# Antibody Fv design against a Bacillaceae 3D domain-containing protein

The binder covers a loop-rich surface of this Bacillaceae 3D domain-containing protein, bordered by strands and short helical stretches and dotted with acidic and basic side chains. Nothing here comes from an assay: the structures and all effects on binding are a model's predictions.

Target sequence: MAKAKEEEKAREIAKAKEEEKAREIAKAKEEERAKEVSKNNIESAKRELTVVATAYTADPSENGTYGGRVLTAMGHDLTANPNMRIIAVDPKVIPLGSKVWVEGYGEAIAGDTGSAIKGNRIDVLMGSKSKAMNWGRQTVKVKIL

Starting Fv: VH: EVKLLESGPGLVAPSESLSITCTISGFSITNREFSWIRQPPGKGLEWLGVIDKFDEKYFNSLFKSRLSITRDNSKSQVFLEMDSLQTDDTAMYYCAKQIHTRGLGYWGQGTSVTVSS VL: EIVMTQSPKFMSTSIGDRVNITCKATQNIDNYVTWYQQKPGQSPQALIFLASRRYTGVPARFTGSGSGTDFTLTINNVKSEDLADYFCLQDKDYPSTFGSGTKLEIK

Predicted complex (target, then binder):
Amino acid sequence: MAKAKEEEKAREIAKAKEEEKAREIAKAKEEERAKEVSKNNIESAKRELTVVATAYTADPSENGTYGGRVLTAMGHDLTANPNMRIIAVDPKVIPLGSKVWVEGYGEAIAGDTGSAIKGNRIDVLMGSKSKAMNWGRQTVKVKIL
Amino acid sequence: EVKLLESGPGLVAPSESLSITCTISGFSITNREFSWIRQPPGKGLEWLGVIDKFDEKYFNSLFKSRLSITRDNSKSQVFLEMDSLQTDDTAMYYCAKQIHTRGLGYWGQGTSVTVSS
Amino acid sequence: EIVMTQSPKFMSTSIGDRVNITCKATQNIDNYVTWYQQKPGQSPQALIFLASRRYTGVPARFTGSGSGTDFTLTINNVKSEDLADYFCLQDKDYPSTFGSGTKLEIK
């Protein structure tokens, strides 16, 4: 009687230790996978440019008397989404559709073009004329993600 | 609300210079792009040049040696200068604002320049 | 310098007809083409940008197509108010260049 109870208790303790160890191993594997995903993202962001950046808006005063919808080169509706995180690029330098990070602006889509936006130049969309004027003209880093 | 208005001399003698002022209202011209275009009587449009939003200038190669484009942001004005005019420089001269990727979306009414003895 | 060859130079048509105006570029300009209408005595006005997109307020009977080097402006169901000169403009690379123009007359 007493020996059987001690053996059962020992088996229960050993089982609990095995389950704890399995949970620790599973946690370590998840942490390793997260680190690998982060490392891959860092490598994909290795491409970096220094550009001169100005700003633009979807405001009618900047975009014509047509009273209408301002669309990007890729077809985004800026009239409906004036605060969208979008930049104009030279597609030969930054492919249209690229996800980027722009210093001082944040993550954005390279979804637009402009006649003066050639080489290492970009134009960042701002929600208002005052925000665009405050941006001014800056030299910033861009990371292609 | 946005208006472009060209102002020029009207009549110019051959071999003399042309100066045209484009005055912009309803819009700040700082870091914005403006082009000059002309149209001889009964003929097509000739693109002359641009001052871009980075203040760089580009000119039609046929006129490059005779053209200058400048601006004064505080006065909201863009200037075209052309040297050594001849009678075939007689035309309507337009300024126009580039609208990002949408082309020349705002045009002035034009100013007529006649080059005659 | 990119040359834009526009045709036809002159076209006479009837109300209700379909009209095609073409521009050919000497090199690839992707879709950096804008089409302009100039009515008698007026400054040019933009109709189509990025080869195929209408400016707001432009009637749906105006359509643009093409990419690369060959571009077409189509006017469906021509109306009397479409009497104008029409021009293409490339602005892929400076210097920008206009097509030579098309004079459209309505019978």

Numbering runs sequentially along each chain. Binder residues are marked VH or VL, and unmarked residues belong to the target. Each candidate is built on the current lead, the best design so far, and compared with it.

## The R121 edge and the S115 loop

VH E56D renders the binder stickier toward the target in the prediction. Both acids in this CDR-H2 position form a salt bridge with R121, and neighbouring VH F54 now also packs against R137. The shorter side chain may let the loop sit closer. This candidate becomes the current lead.

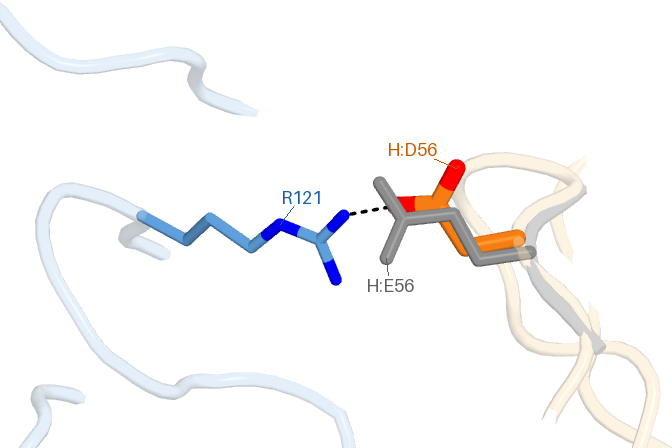
VH E56D beside target R121, with the old side chain gray, the new one orange and target residues blue. Throughout, dashed lines are the polar contacts of just the one model drawn; the text counts only contacts that most of the models share.

Next comes VL Y94K, and the resulting binder is predicted to be about as tight as the current lead. The CDR-L3 tyrosine packs against S115 and hydrogen bonds to it, while lysine bonds to its backbone. One polar contact apparently substitutes for another, and the lead is unchanged.

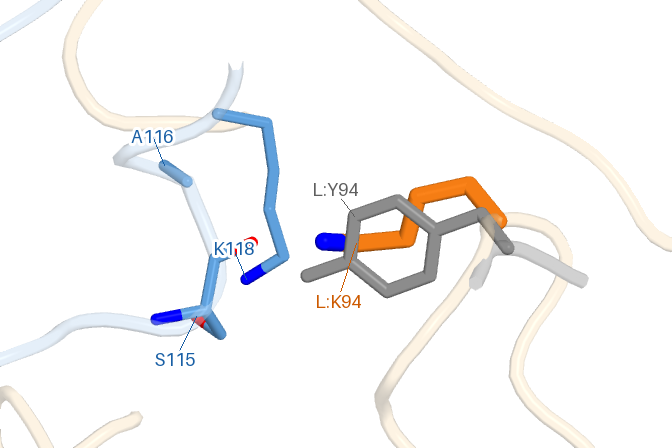
VL Y94K with target S115, A116 and K118.

## The T54 patch and the Y56 site

The VH F54D + VH H100S + VH R102Y + VH G105L variant is predicted to bind far worse. It has no reliable pose to inspect. In the lead, VH F54 covers V52, T54, A116, I117, R121 and R137, while VH H100 in CDR-H3 packs against Y56 and hydrogen bonds to D123. Small polar residues probably cannot fill these sites, though no replacement is tested alone.

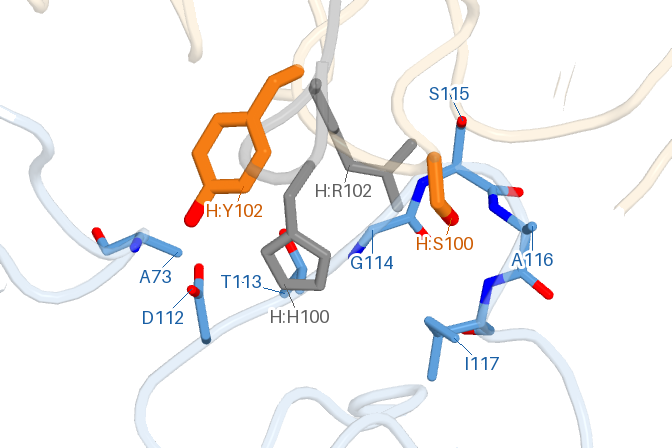
VH H100S + VH R102Y laid onto the earlier pose, near target D112 through I117.

For VH F27S + VH F54H + VH I99E + VL K92R, predicted binding points sharply downward. VH H54 keeps only T54 from the phenylalanine's broad patch, and VH E99 trades packing on N63 for a hydrogen bond to the G64 backbone. The pose shifts, and VH R32 loses its salt bridge with E62. Reduced nonpolar contact is a plausible cause.

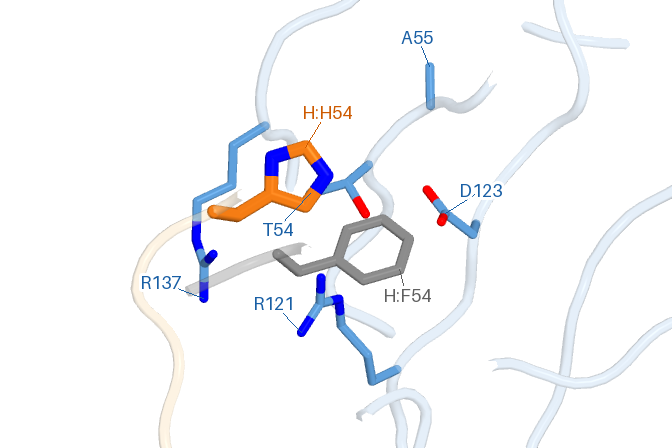
VH F54H near target T54, R121 and R137, with the old binder laid onto the new pose.

VH H100Q + VL R53V leaves the binder less sticky in the model. Glutamine keeps the Y56 packing and the bond to the T113 backbone but no longer reaches D123. In CDR-L2, valine rests against L71 and cannot make the arginine's hydrogen bond to the A73 backbone. Either lost polar contact could matter.

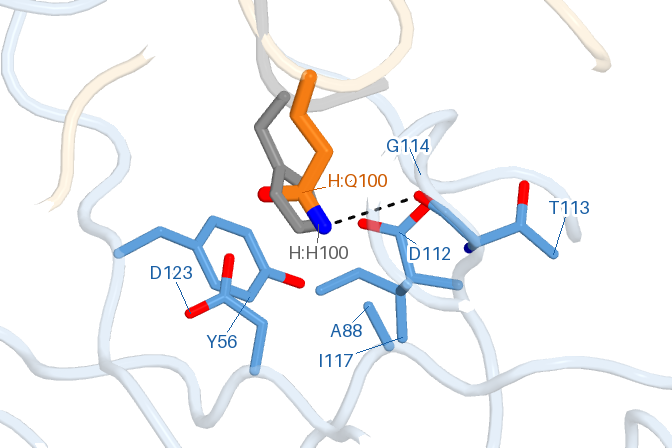
VH H100Q with target Y56, D112, T113 and D123.

With VH T30D + VH F54K + VL L50Q + VL Y94D, the expected result is a far looser binder than the current lead. The model cannot place it confidently. The original side chains pack against M133, the T54 patch, A73 and S115, respectively, and all become charged or more polar. VH K54 might also be repelled by R121 and R137.

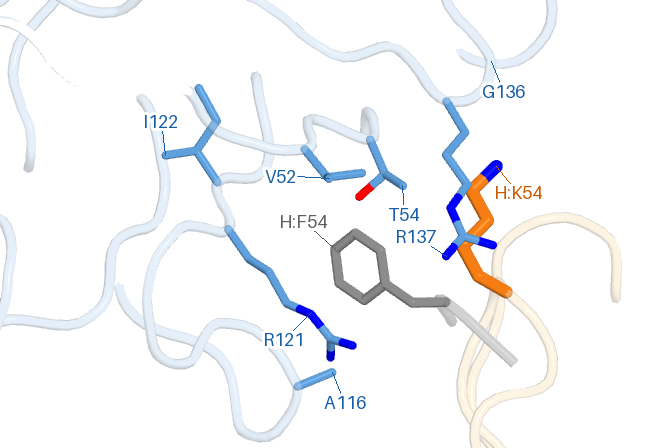
VH F54K laid onto the earlier pose, near target V52, T54, R121 and R137.

The VH D56E + VH I99D + VH Y106L + VL Y32W variant is computed to bind far worse, again without a dependable pose. It undoes the earlier gain at VH 56, puts an acid where VH I99 packs against N63, and removes the tyrosine that bonds to the P60 and G64 backbones. Tryptophan also adds bulk near P91 and T113. The separate effects are unresolved.

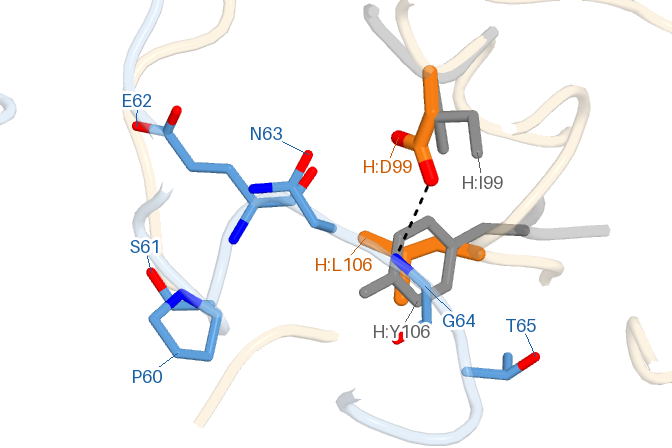
VH Y106L + VH I99D beside target P60 through T65.

VH H100R + VL K92Y moves predicted binding upward. Arginine keeps the Y56 and T113 contacts, forms a salt bridge with D112 and hydrogen bonds to N63, while its backbone pairs with those of E62 and S115. A long, positive side chain seems to suit this acidic site. VL 92 bonds to K118 through its backbone with either residue, so arginine is the likelier contributor, although it is not isolated. Both replacements enter the lead.

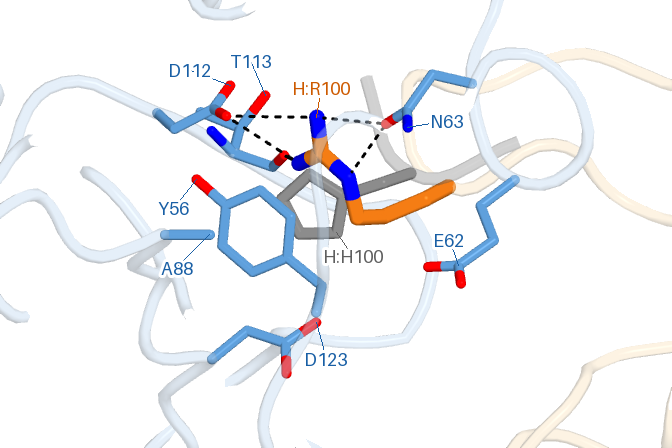
VH H100R with target Y56, N63, D112 and D123.

## The S61–G64 stretch

VH R32Q + VH I99L + VL D30L makes for a stickier binder in the prediction. VH L99 packs against N63 and G64 and gains a backbone bond to S115. In CDR-L1, leucine reaches P91, where aspartate had no lasting contact. VH Q32 gives up the salt bridge with E62, a loss that the new packing may outweigh. All three carry forward.

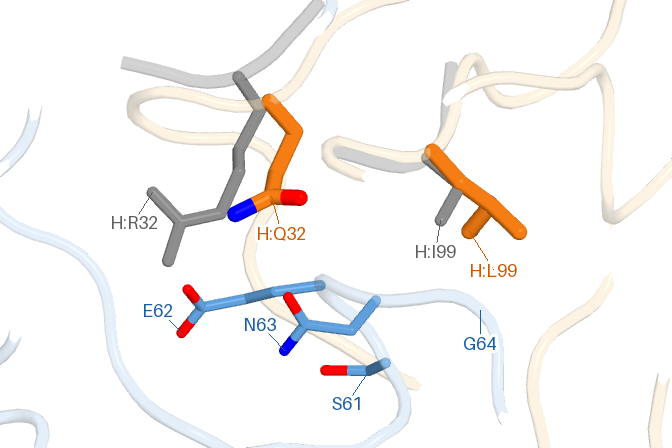
VH I99L + VH R32Q beside target S61, E62, N63 and G64.

The candidate VH D52E + VH L99E + VL Y92F + VL Y94F is modelled as far looser than the current lead. VH 52 keeps its salt bridge with R121, and both phenylalanines still pack against the target. However, VH E99 exchanges the leucine's packing for a bond to the G64 backbone, and VH K53 loses T54 and A116. An acid at VH 99, close to E62, is again suspect.

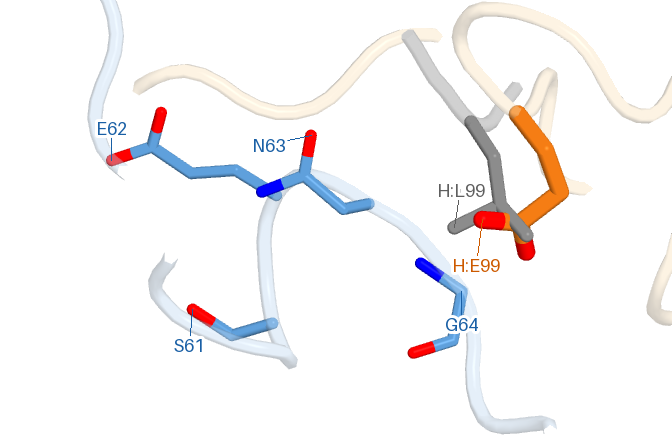
VH L99E with target E62, N63 and G64.

The VH L99S + VL Y55S variant is predicted to bind far worse. VH S99 hydrogen bonds to the N63 backbone but no longer packs against N63 and G64, while VL 55 only grazes T65 before and after. Since serine is neutral, this suggests that VH 99 needs nonpolar bulk, and that avoiding negative charge is not enough.

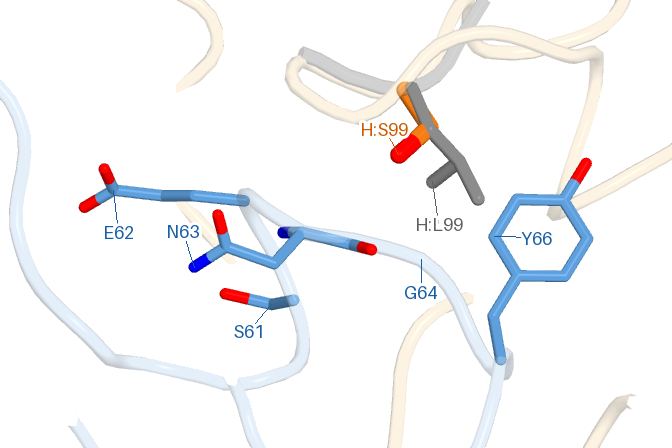
VH L99S with target S61, N63, G64 and Y66.

## Around A116 and the CDR-H3 site

For VH Y58L alone, the predicted direction is steeply downward. The CDR-H2 tyrosine only brushes R121, and leucine makes similarly faint contact with S115, A116 and K118. Elsewhere, hydrogen bonds from VH E33 to S115 and from VH K53 to T54 disappear. The effect may be indirect, as the residue's own contacts do not explain it.

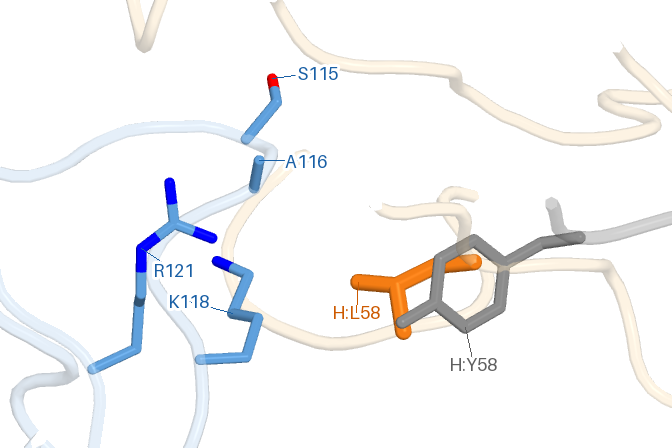
VH Y58L with target S115, A116, K118 and R121.

VH Y58L + VH Q98E + VH T101N + VL Y32L renders the binder stickier in the model. The pose shifts, and VH L58 now packs against A116 and K118. VH E98 adds a hydrogen bond to S115, VH N101 leaves N63 to bond with D112 and T113, and VL L32 settles against T113. The value of VH L58 thus appears to depend on its surroundings. All four join the lead, although the shift leaves VH E33 near the like-charged D123.

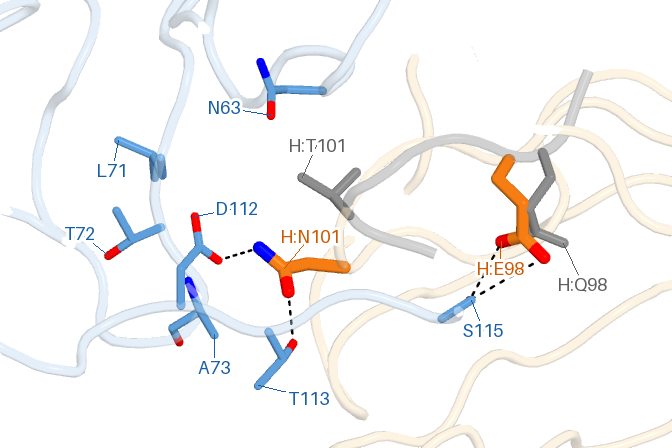
VH T101N + VH Q98E with target A73, D112, T113 and S115.

With VH R100N + VH N101L + VL L32W + VL D93Q, the binder is expected to be far looser than the current lead. No trustworthy pose emerges. The replacements remove the charges that pair VH R100 with D123 and VL D93 with target K92, along with the asparagine that bonds to D112 and T113. Losing this polar network probably hurts, and tryptophan may crowd T113.

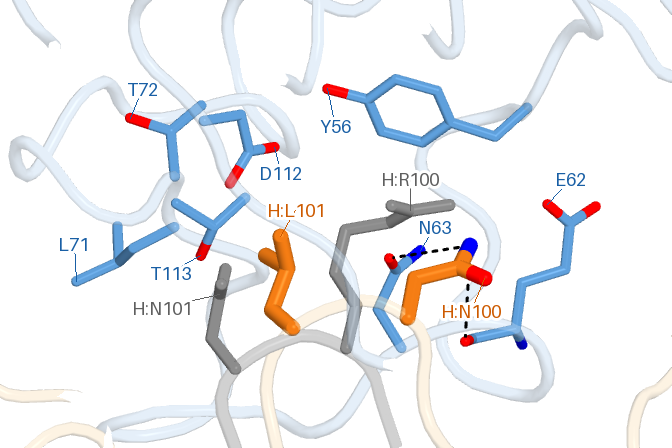
VH R100N + VH N101L with target Y56, N63, D112 and T113.

The VH E33D + VH F54M + VH R102M + VL Y94I variant is predicted to bind better. Shortening VH 33 in CDR-H1 eases its close approach to D123, which may reduce repulsion. VH M54 keeps the packing on T54, G136 and R137, so an aromatic ring seems unnecessary in this pose. VH M102 retains G64 and T65, and VL I94 retains K118. No single replacement can be credited, and all are kept.

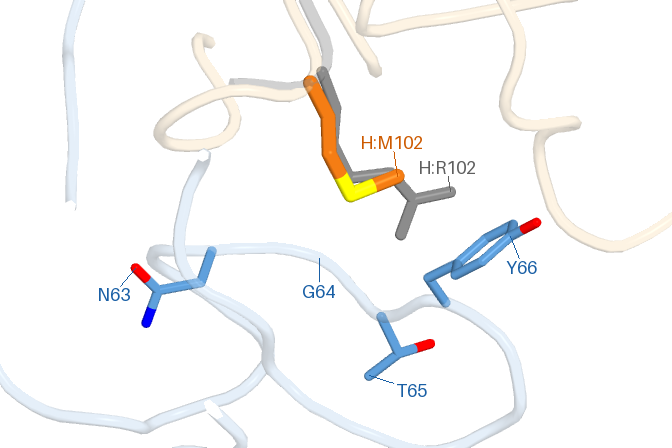
VH R102M with target N63, G64, T65 and Y66.

## The whole interface

That candidate is the best design overall, with a confidently modelled interface and far better predicted binding than the starting Fv.

Final Fv: VH: EVKLLESGPGLVAPSESLSITCTISGFSITNQDFSWIRQPPGKGLEWLGVIDKMDDKLFNSLFKSRLSITRDNSKSQVFLEMDSLQTDDTAMYYCAKELRNMGLGYWGQGTSVTVSS VL: EIVMTQSPKFMSTSIGDRVNITCKATQNILNLVTWYQQKPGQSPQALIFLASRRYTGVPARFTGSGSGTDFTLTINNVKSEDLADYFCLQDYDIPSTFGSGTKLEIK

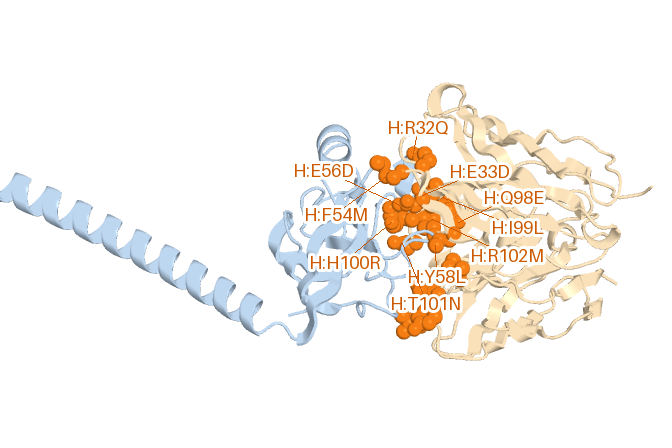
The final complex, with the target pale blue, the binder pale orange and side chains that differ from the start as orange spheres.

The predictions favor charges matched to the target: arginine at VH 100, lying against Y56 and reaching D112 or D123, lysine at VH 53 for D123, and aspartates at VH 52 and VH 56 for R121 and R137. VH E98 and VH N101 add hydrogen bonds to S115 and D112, while VL D91 and VL D93 pair with target K118 and K92.

Between these polar anchors, the models favor nonpolar side chains: phenylalanine or methionine at VH 54 over T54, leucine at VH 99 over N63 and G64, and leucines at VL 30 and VL 32 against P91 and T113. Leucine at VH 58 is favored only alongside other replacements that accompany a shifted pose.

They disfavor polar or charged residues at VH 54 and VH 99, small or neutral polar replacements at VH 100, and possibly tryptophan at VL 32 or a long acid near D123. Most of this evidence comes from combined replacements, so each preference remains an inference.